# Side-chain changes in a nanobody directed at a DUF961 protein

The target was a DUF961 domain-containing protein with this sequence: MELKFVVPDMAETFGKLSYAGEGEILTEGYGRNTTVIGRSYHLYSSKQRADDIEVVVAAEAGEKDFDQDQPLKAVNPHLVAKGYEIENRGFTDYVLYVDDLVKE

The site lay mostly on its β-strands and adjoining loops, where acidic side chains were interspersed with aliphatic and aromatic ones. The binder was a nanobody (VHH) that began as: QLQLVESGGGLVQAGGSMRLSCAASRNIRSLVIGWHRQAPGKQRELVAKIRFRRTYYADSVKGRFTISRDNTKNTVYLQMNSLKVEDTAVYYCAAFSLLTMEFYWGQGTQVTVSS

Here is the predicted structure of the unmutated complex.
Amino acid sequence: MELKFVVPDMAETFGKLSYAGEGEILTEGYGRNTTVIGRSYHLYSSKQRADDIEVVVAAEAGEKDFDQDQPLKAVNPHLVAKGYEIENRGFTDYVLYVDDLVKE
Amino acid sequence: QLQLVESGGGLVQAGGSMRLSCAASRNIRSLVIGWHRQAPGKQRELVAKIRFRRTYYADSVKGRFTISRDNTKNTVYLQMNSLKVEDTAVYYCAAFSLLTMEFYWGQGTQVTVSS
Repeated sequence: MELKFVVPDMAETFGKLSYAGEGEILTEGYGRNTTVIGRSYHLYSSKQRADDIEVVVAAEAGEKDFDQDQPLKAVNPHLVAKGYEIENRGFTDYVLYVDDLVKE
Repeated sequence: QLQLVESGGGLVQAGGSMRLSCAASRNIRSLVIGWHRQAPGKQRELVAKIRFRRTYYADSVKGRFTISRDNTKNTVYLQMNSLKVEDTAVYYCAAFSLLTMEFYWGQGTQVTVSS
């Protein structure tokens, strides 16, 4: 069985989400043919207080502009485990992909 | 494009302390930031890394080195205490994006620990 993502229980996993800041703009392509494929943002979680939650919003939802600490709801969230190596040591971190972020 | 510039290296006596800094040209809040080192004739090794508030340390530096970050200055630090001659190396700052899976490297700063 190949598992590519998990649909989390948002309330039990993250509790309340609020806007914490801008992240990266994800692009694909070359030179002037660059296309935005997603935009990341940082959220605070009432249950995951030690870490920011990095959220990638689908490009189709457009650029998001929220005030600091604005309560937010994630639309159609998918949690992806990202495995990587640094100097032959393995690590795993998580990224949340969503169709949109909306005010709650 | 992300540029990383290390500073703070130099000569220090064994048992001494030194703090390295890594200044980034843009927001590094979500990146995995690490300090690496390479002694002459040896393979480069991961010394410490940080993402958000979670940290990792190589066994050889646990309890002596502390990685920290200041998001308002886009800067990551490596505090090195109780330095040993074996800590002599070029120290590199590196950043890794979980979104693009790309690494960005600084040019390195020399740390020399004399007995």

All structures and binding effects described here were computed, and none was measured. Numbering is sequential along each chain and follows no antibody scheme. Target residues are identified as such, and all others belong to the binder. Each variant was compared with its parent sequence, the best design up to that point.

## Arg54Phe and Leu99Glu

Arg54 in CDR2 formed salt bridges with target Asp51 and Asp93, while Leu99 in CDR3 lay against target Glu24, Leu26, Glu54, Val56 and Val95. The variant scored far below the parent sequence. It could not be placed reliably, plausibly because it removed charge pairing and put a carboxylate among hydrophobic and acidic groups.

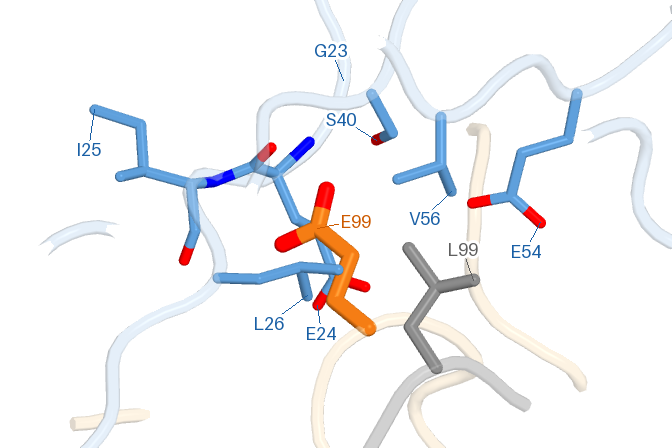
Leu99Glu overlaid on the parent pose, with the old side chain gray, the new one orange and target residues, including Glu24, Leu26 and Glu54, blue. Throughout, dashed lines are the polar contacts of just the one model drawn; the text counts only contacts that most of the models share.

## Arg53Lys and Met101Leu

Arg53 in CDR2 rested on target Ala50, and Met101 in CDR3 grazed target Gly83 and Tyr84. Predicted binding was greatly reduced. No reliable pose emerged, and the original contacts did not explain so large a response to conservative changes.

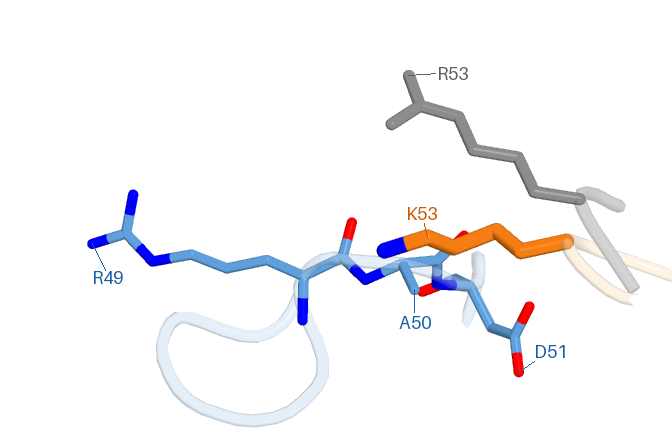
Arg53Lys overlaid on the parent pose beside target Arg49, Ala50 and Asp51.

## Asn27Ser and Arg51Leu

Asn27 in CDR1 brushed target Glu22, whereas Arg51 in CDR2 paired with target Glu54 and Asp93. The predicted effect was strongly negative. The pose became uncertain, perhaps because leucine could not balance those carboxylates.

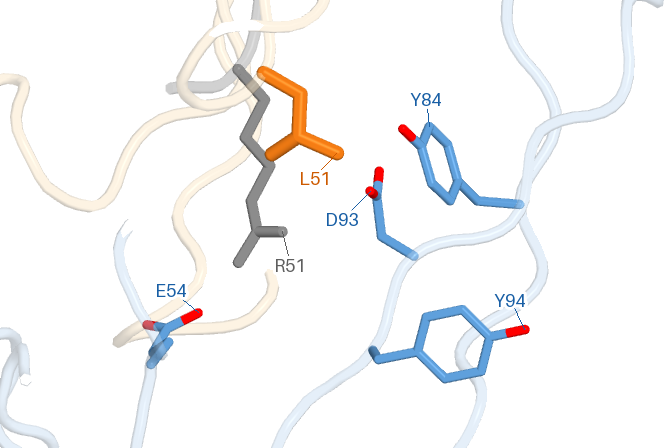
Arg51Leu overlaid on the parent pose near target Glu54, Tyr84 and Asp93.

## Arg51Asn and Tyr56Gln

The salt-bridging Arg51 was changed together with Tyr56 in CDR2, which hydrogen-bonded to target Arg89 and leaned on it and target Phe91. This variant scored below the parent sequence. Asn51 hydrogen-bonded to target Asp93, and Gln56 retained only target Phe91. Neutral amides apparently replaced just part of what the charge and ring had supplied.

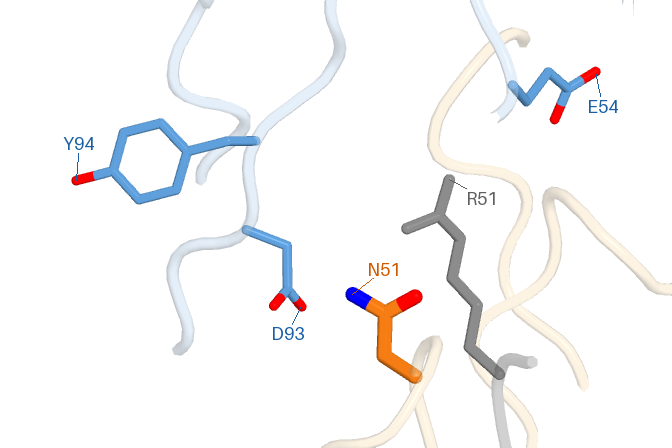
Arg51Asn with target Glu54, Asp93 and Tyr94.

## Leu31Phe and Ser97Asn

Leu31 in CDR1 scarcely reached target Glu24, to which Ser97 in CDR3 hydrogen-bonded. Predicted binding improved, and both changes were carried forward. The new side chains only skimmed that glutamate, while Leu98 shifted its packing from target Asp93 to target Lys82. The contacts offered no clear reason for the gain.

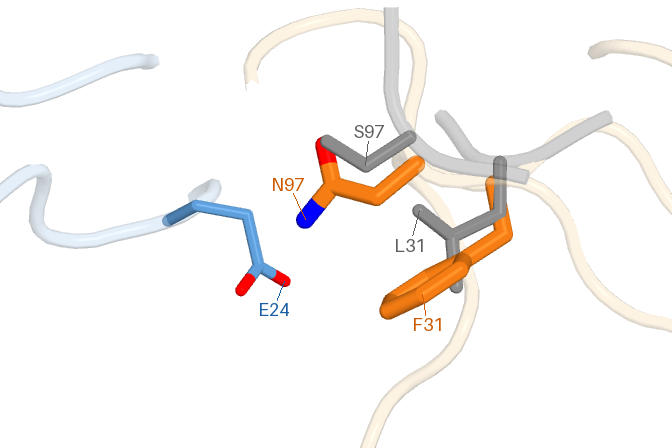
Ser97Asn and Leu31Phe around target Glu24.

## Arg51His and Phe96Leu

Arg51 bridged target Glu54 and Asp93, and Phe96 in CDR3 lay against target Tyr84. The predicted effect was negative. His51 hydrogen-bonded to the aspartate without forming salt bridges, and Leu96 still met the tyrosine. Histidine's largely neutral state, the loss of the phenyl ring, or both may have been responsible.

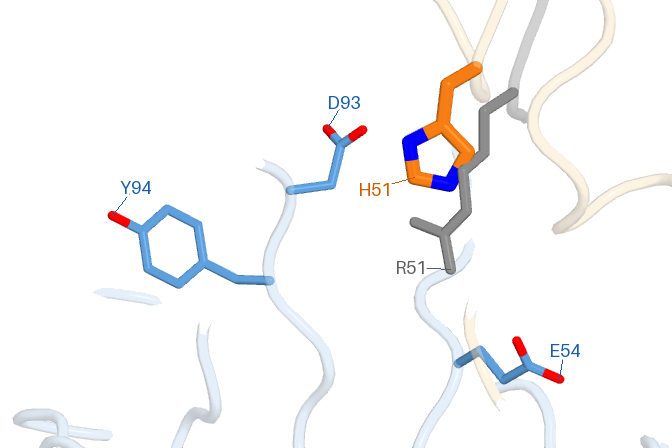
Arg51His with target Glu54, Asp93 and Tyr94.

## Phe52Tyr and Arg54Ile

In CDR2, Phe52 contacted target His42, Asp51 and Asp52, while Arg54 paired with target Asp51 and Asp93. Predicted binding was essentially unchanged, and the parent sequence was retained. Ile54 made no lasting contact, but Tyr52 hydrogen-bonded to the backbone of target Glu54, possibly helping to offset the lost salt bridges.

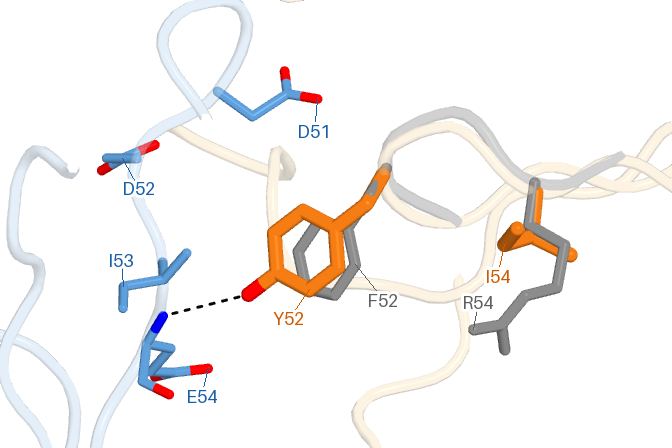
Phe52Tyr and Arg54Ile near target Asp51 to Glu54, with the parent overlaid on the new pose.

## Arg26Val and Arg29Tyr

In CDR1, Arg26 paired with target Glu24. Arg29 paired with target Asp52, lay against target His42 and hydrogen-bonded to the target's Tyr44 and Ala20 backbone. The variant scored about level with the parent sequence and was not adopted. Val26 lost contact, but Tyr29 kept the histidine contact and hydrogen-bonded to the aspartate, suggesting that a large polar ring could stand in for arginine.

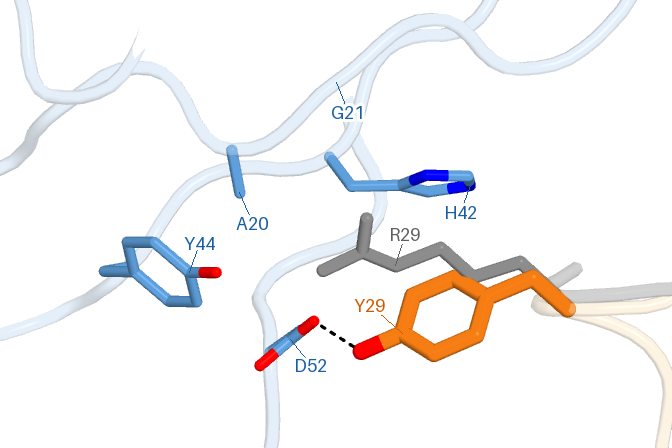
Arg29Tyr among target Ala20, His42, Tyr44 and Asp52.

## Asn27Asp and Leu99Trp

Asn27 now grazed target Glu24, and Leu99 occupied the patch around target Leu26, Val56 and Val95. Predicted binding was reduced. Trp99 stayed on the patch but exchanged target Glu24 and Glu54 for target Lys82 and Tyr97, while Asp27 made no stable contact. The indole may have been too bulky, or the added charge unsuited to an acidic neighborhood.

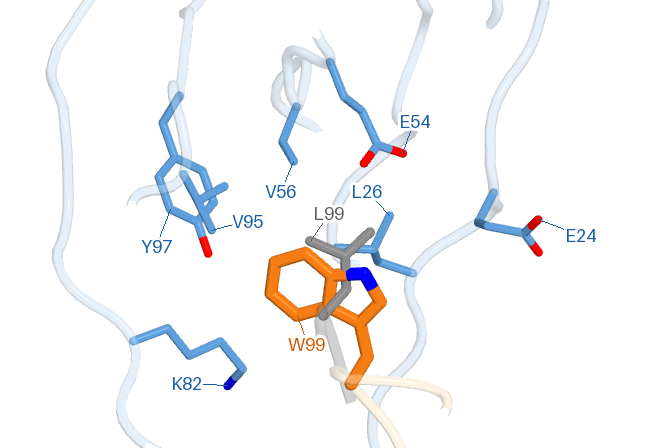
Leu99Trp with target Leu26, Val56, Lys82, Val95 and Tyr97.

## Leu98Asp and Leu99Asn

Leu98 rested on target Lys82 and Tyr84, next to Leu99 on its hydrophobic patch. The result scored far below the parent sequence. Asp98 sat close to the like-charged target Asp93, and Asn99 hydrogen-bonded to target Lys82 but packed only against target Leu26. Repulsion and lost nonpolar burial probably both contributed.

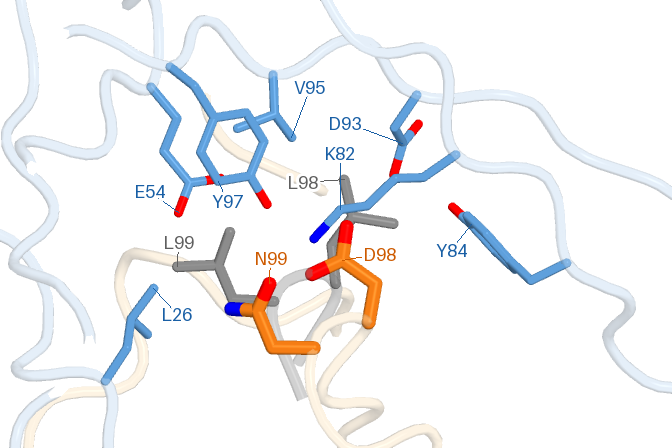
Leu99Asn and Leu98Asp near target Leu26, Lys82 and Asp93.

## Ser30Gly and Phe103Trp

Ser30 in CDR1 touched target Glu24 and hydrogen-bonded to target His42 and Glu54, while Phe103 in CDR3 met target Ile86. The predicted effect was positive, and both changes entered the parent sequence. Gly30 gave up those hydrogen bonds, and Trp103 kept the isoleucine contact. Asn97 gained a hydrogen bond to target Glu24, and Leu98 reached target Asp93 and Val95, so CDR3 may have settled more closely.

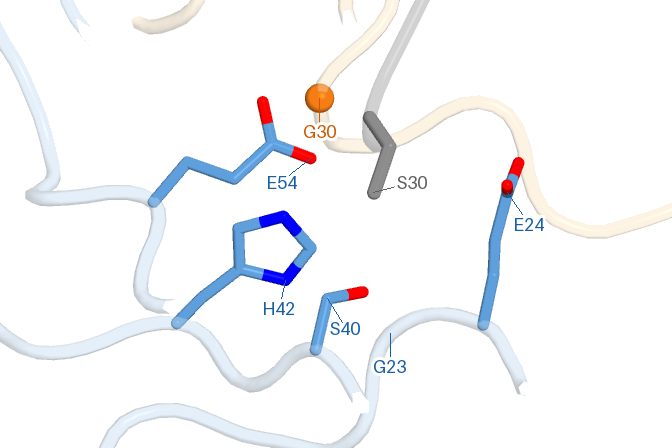
Ser30Gly beside target Glu24, His42 and Glu54.

## Arg51Phe and Asn97Ala

Arg51 still paired with target Glu54 and Asp93, and Asn97 hydrogen-bonded to target Glu24. Predicted binding was sharply reduced. Phe51 merely lay against the aspartate, and Ala97 made no persistent contact. A new salt bridge from Lys49 to target Asp93 apparently could not make up for the missing polar interactions.

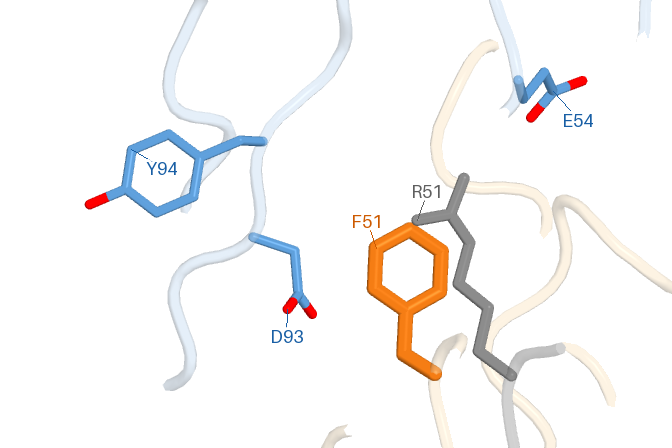
Arg51Phe with target Glu54, Asp93 and Tyr94.

## Tyr56Glu and Trp103Ile

Tyr56 engaged target Arg89 and Phe91, and Trp103 covered target Ile86. This pair scored far below the parent sequence. Glu56 only brushed the phenylalanine and formed no salt bridge with the arginine, while Ile103 and framework Leu46 lost the isoleucine. This region seemed to favor broad aromatic surfaces.

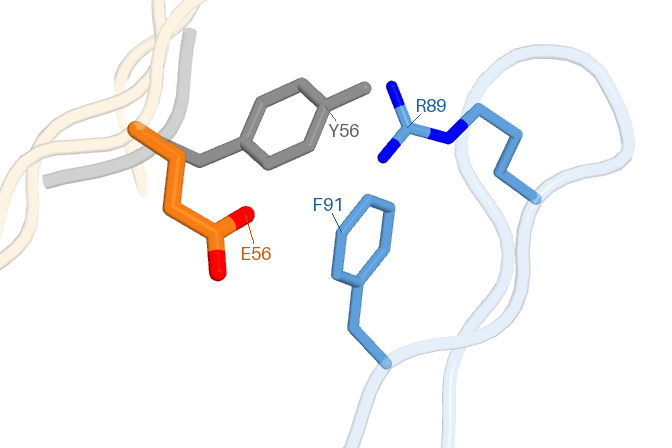
Tyr56Glu beside target Arg89 and Phe91.

## Gly30Asn and Phe96Val

Gly30 lightly touched target His42 and Glu54, and Phe96 leaned on target Tyr84. A large negative effect was predicted. Asn30 lay against the glutamate, Val96 lost the tyrosine, and Leu98 lost target Val95. Valine was probably too short, although crowding at position 30 could also have mattered.

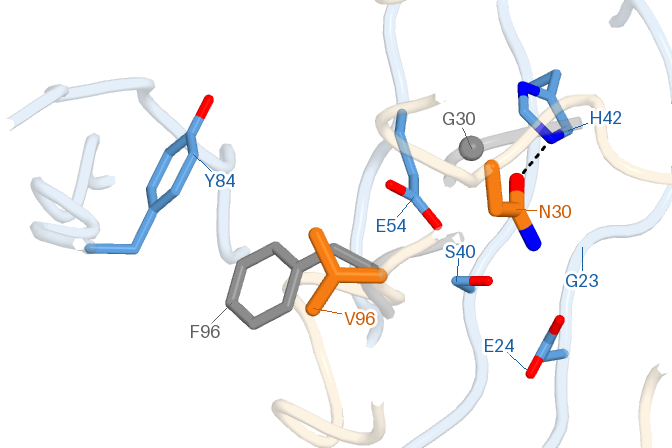
Gly30Asn and Phe96Val with target His42, Glu54 and Tyr84.

## Gly30Ser and Phe96Leu

Gly30, near target His42 and Glu54, reverted to serine, while Phe96, on target Tyr84, became leucine. The variant scored below the parent sequence. Ser30 hydrogen-bonded to the glutamate and Leu96 kept the tyrosine, but Leu98 again lost target Val95. Leucine's longer reach might explain why the penalty was milder than with valine.

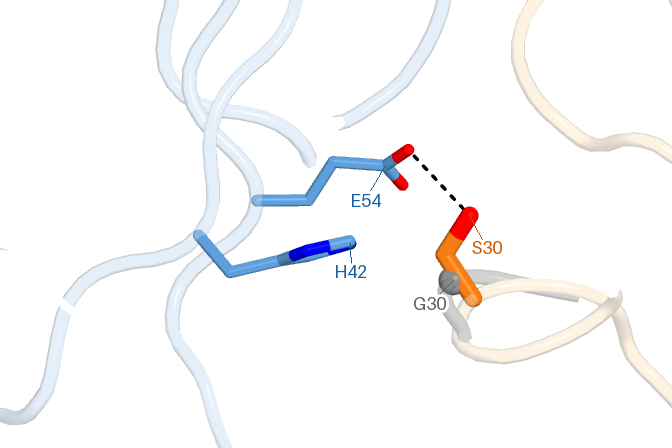
Gly30Ser with target His42 and Glu54.

## Met101Ser and Glu102Arg

In CDR3, Met101 skimmed target Lys82 and Gly83, and Glu102 had no regular partner on the target. Predicted binding improved, and both changes were kept. Neither new residue made a lasting contact, so the interface did not explain the gain. A more positive net charge may have suited the acidic site.

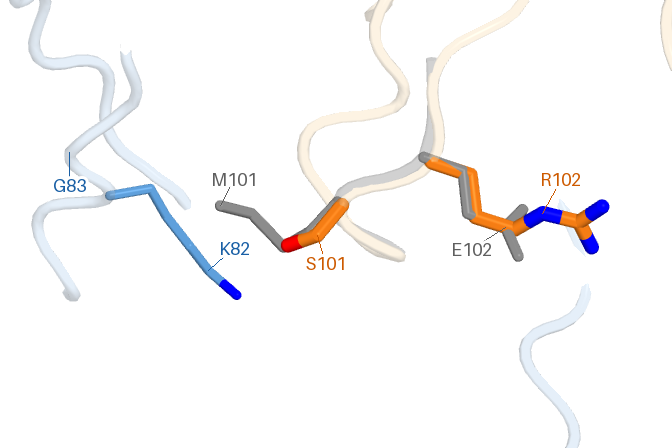
Met101Ser and Glu102Arg with target Lys82 and Gly83.

## Arg29Val and Leu98His

Arg29 engaged target Ala20, His42, Tyr44 and Asp52, while Leu98 lay among target Lys82, Tyr84, Asp93 and Val95. The predicted effect was strongly negative. Val29 retained only target His42. His98 hydrogen-bonded to target Glu54 but shed most of the packing, and Leu99 lost target Glu24 and Val56, suggesting that both loops had loosened.

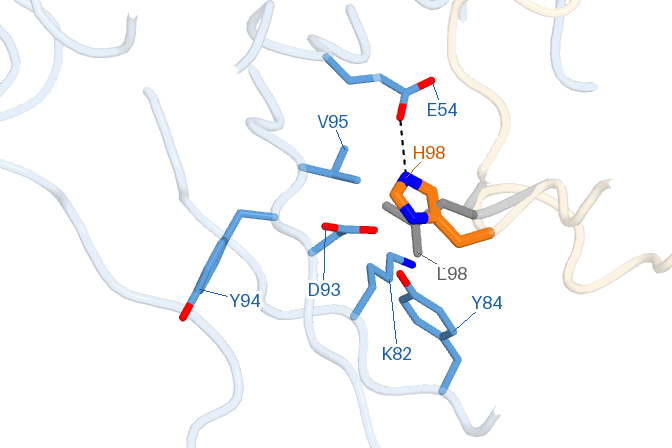
Leu98His among target Glu54, Lys82, Tyr84, Asp93 and Val95.

## Arg51Ile and Leu98His

Arg51 bridged target Glu54 and Asp93, and Leu98 packed between that aspartate and target Lys82, Tyr84 and Val95. Predicted binding was greatly reduced. Ile51 only touched the aspartate, while His98 hydrogen-bonded to both acids. These bonds seemed a poor exchange for salt bridges and hydrophobic contact.

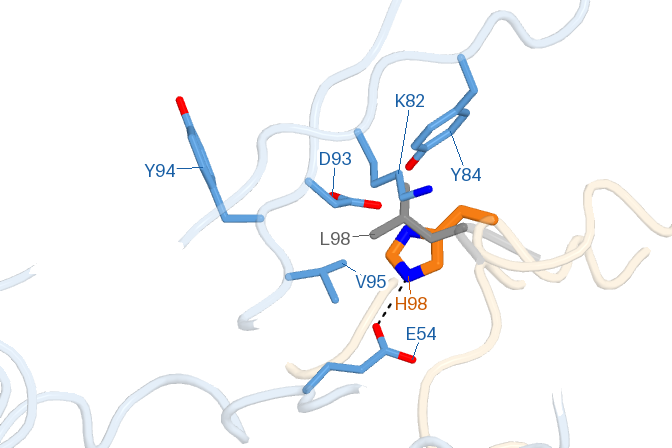
Leu98His with target Glu54, Tyr84 and Asp93.

## What the target asks of a binder

The best design combined Ser30Gly, Leu31Phe, Ser97Asn, Met101Ser, Glu102Arg and Phe103Trp. It scored far above the starting design and had a confidently predicted interface. Its sequence was: QLQLVESGGGLVQAGGSMRLSCAASRNIRGFVIGWHRQAPGKQRELVAKIRFRRTYYADSVKGRFTISRDNTKNTVYLQMNSLKVEDTAVYYCAAFNLLTSRWYWGQGTQVTVSS

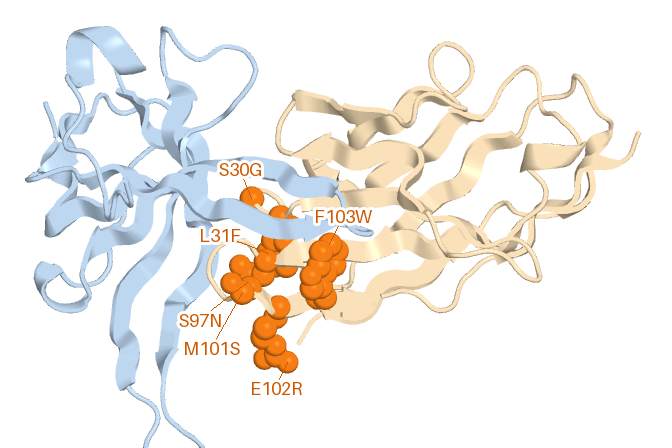
The final complex, with the target pale blue, the binder pale orange and side chains that differ from the start as orange spheres.

Because changes came in pairs, preferences at individual positions remain inferences. The predictions favored a long cation, Arg51, against target Glu54 and Asp93, and medium-sized hydrophobic residues, Leu98 and Leu99, across target Leu26, Val56, Tyr84 and Val95. They also favored aromatic residues at positions 56, 96 and 103, facing target Phe91, Tyr84 and Ile86 respectively. Framework His36 and Arg44 engaged target Glu87 but were never varied.

At the margins, the predictions favored glycine at position 30 and the Ser101 and Arg102 pair, and tolerated tyrosine at positions 29 and 52. They argued against removing the charge at position 51, placing polar or acidic residues at 98 or 99, and replacing the rings at 56, 96 and 103 with smaller side chains.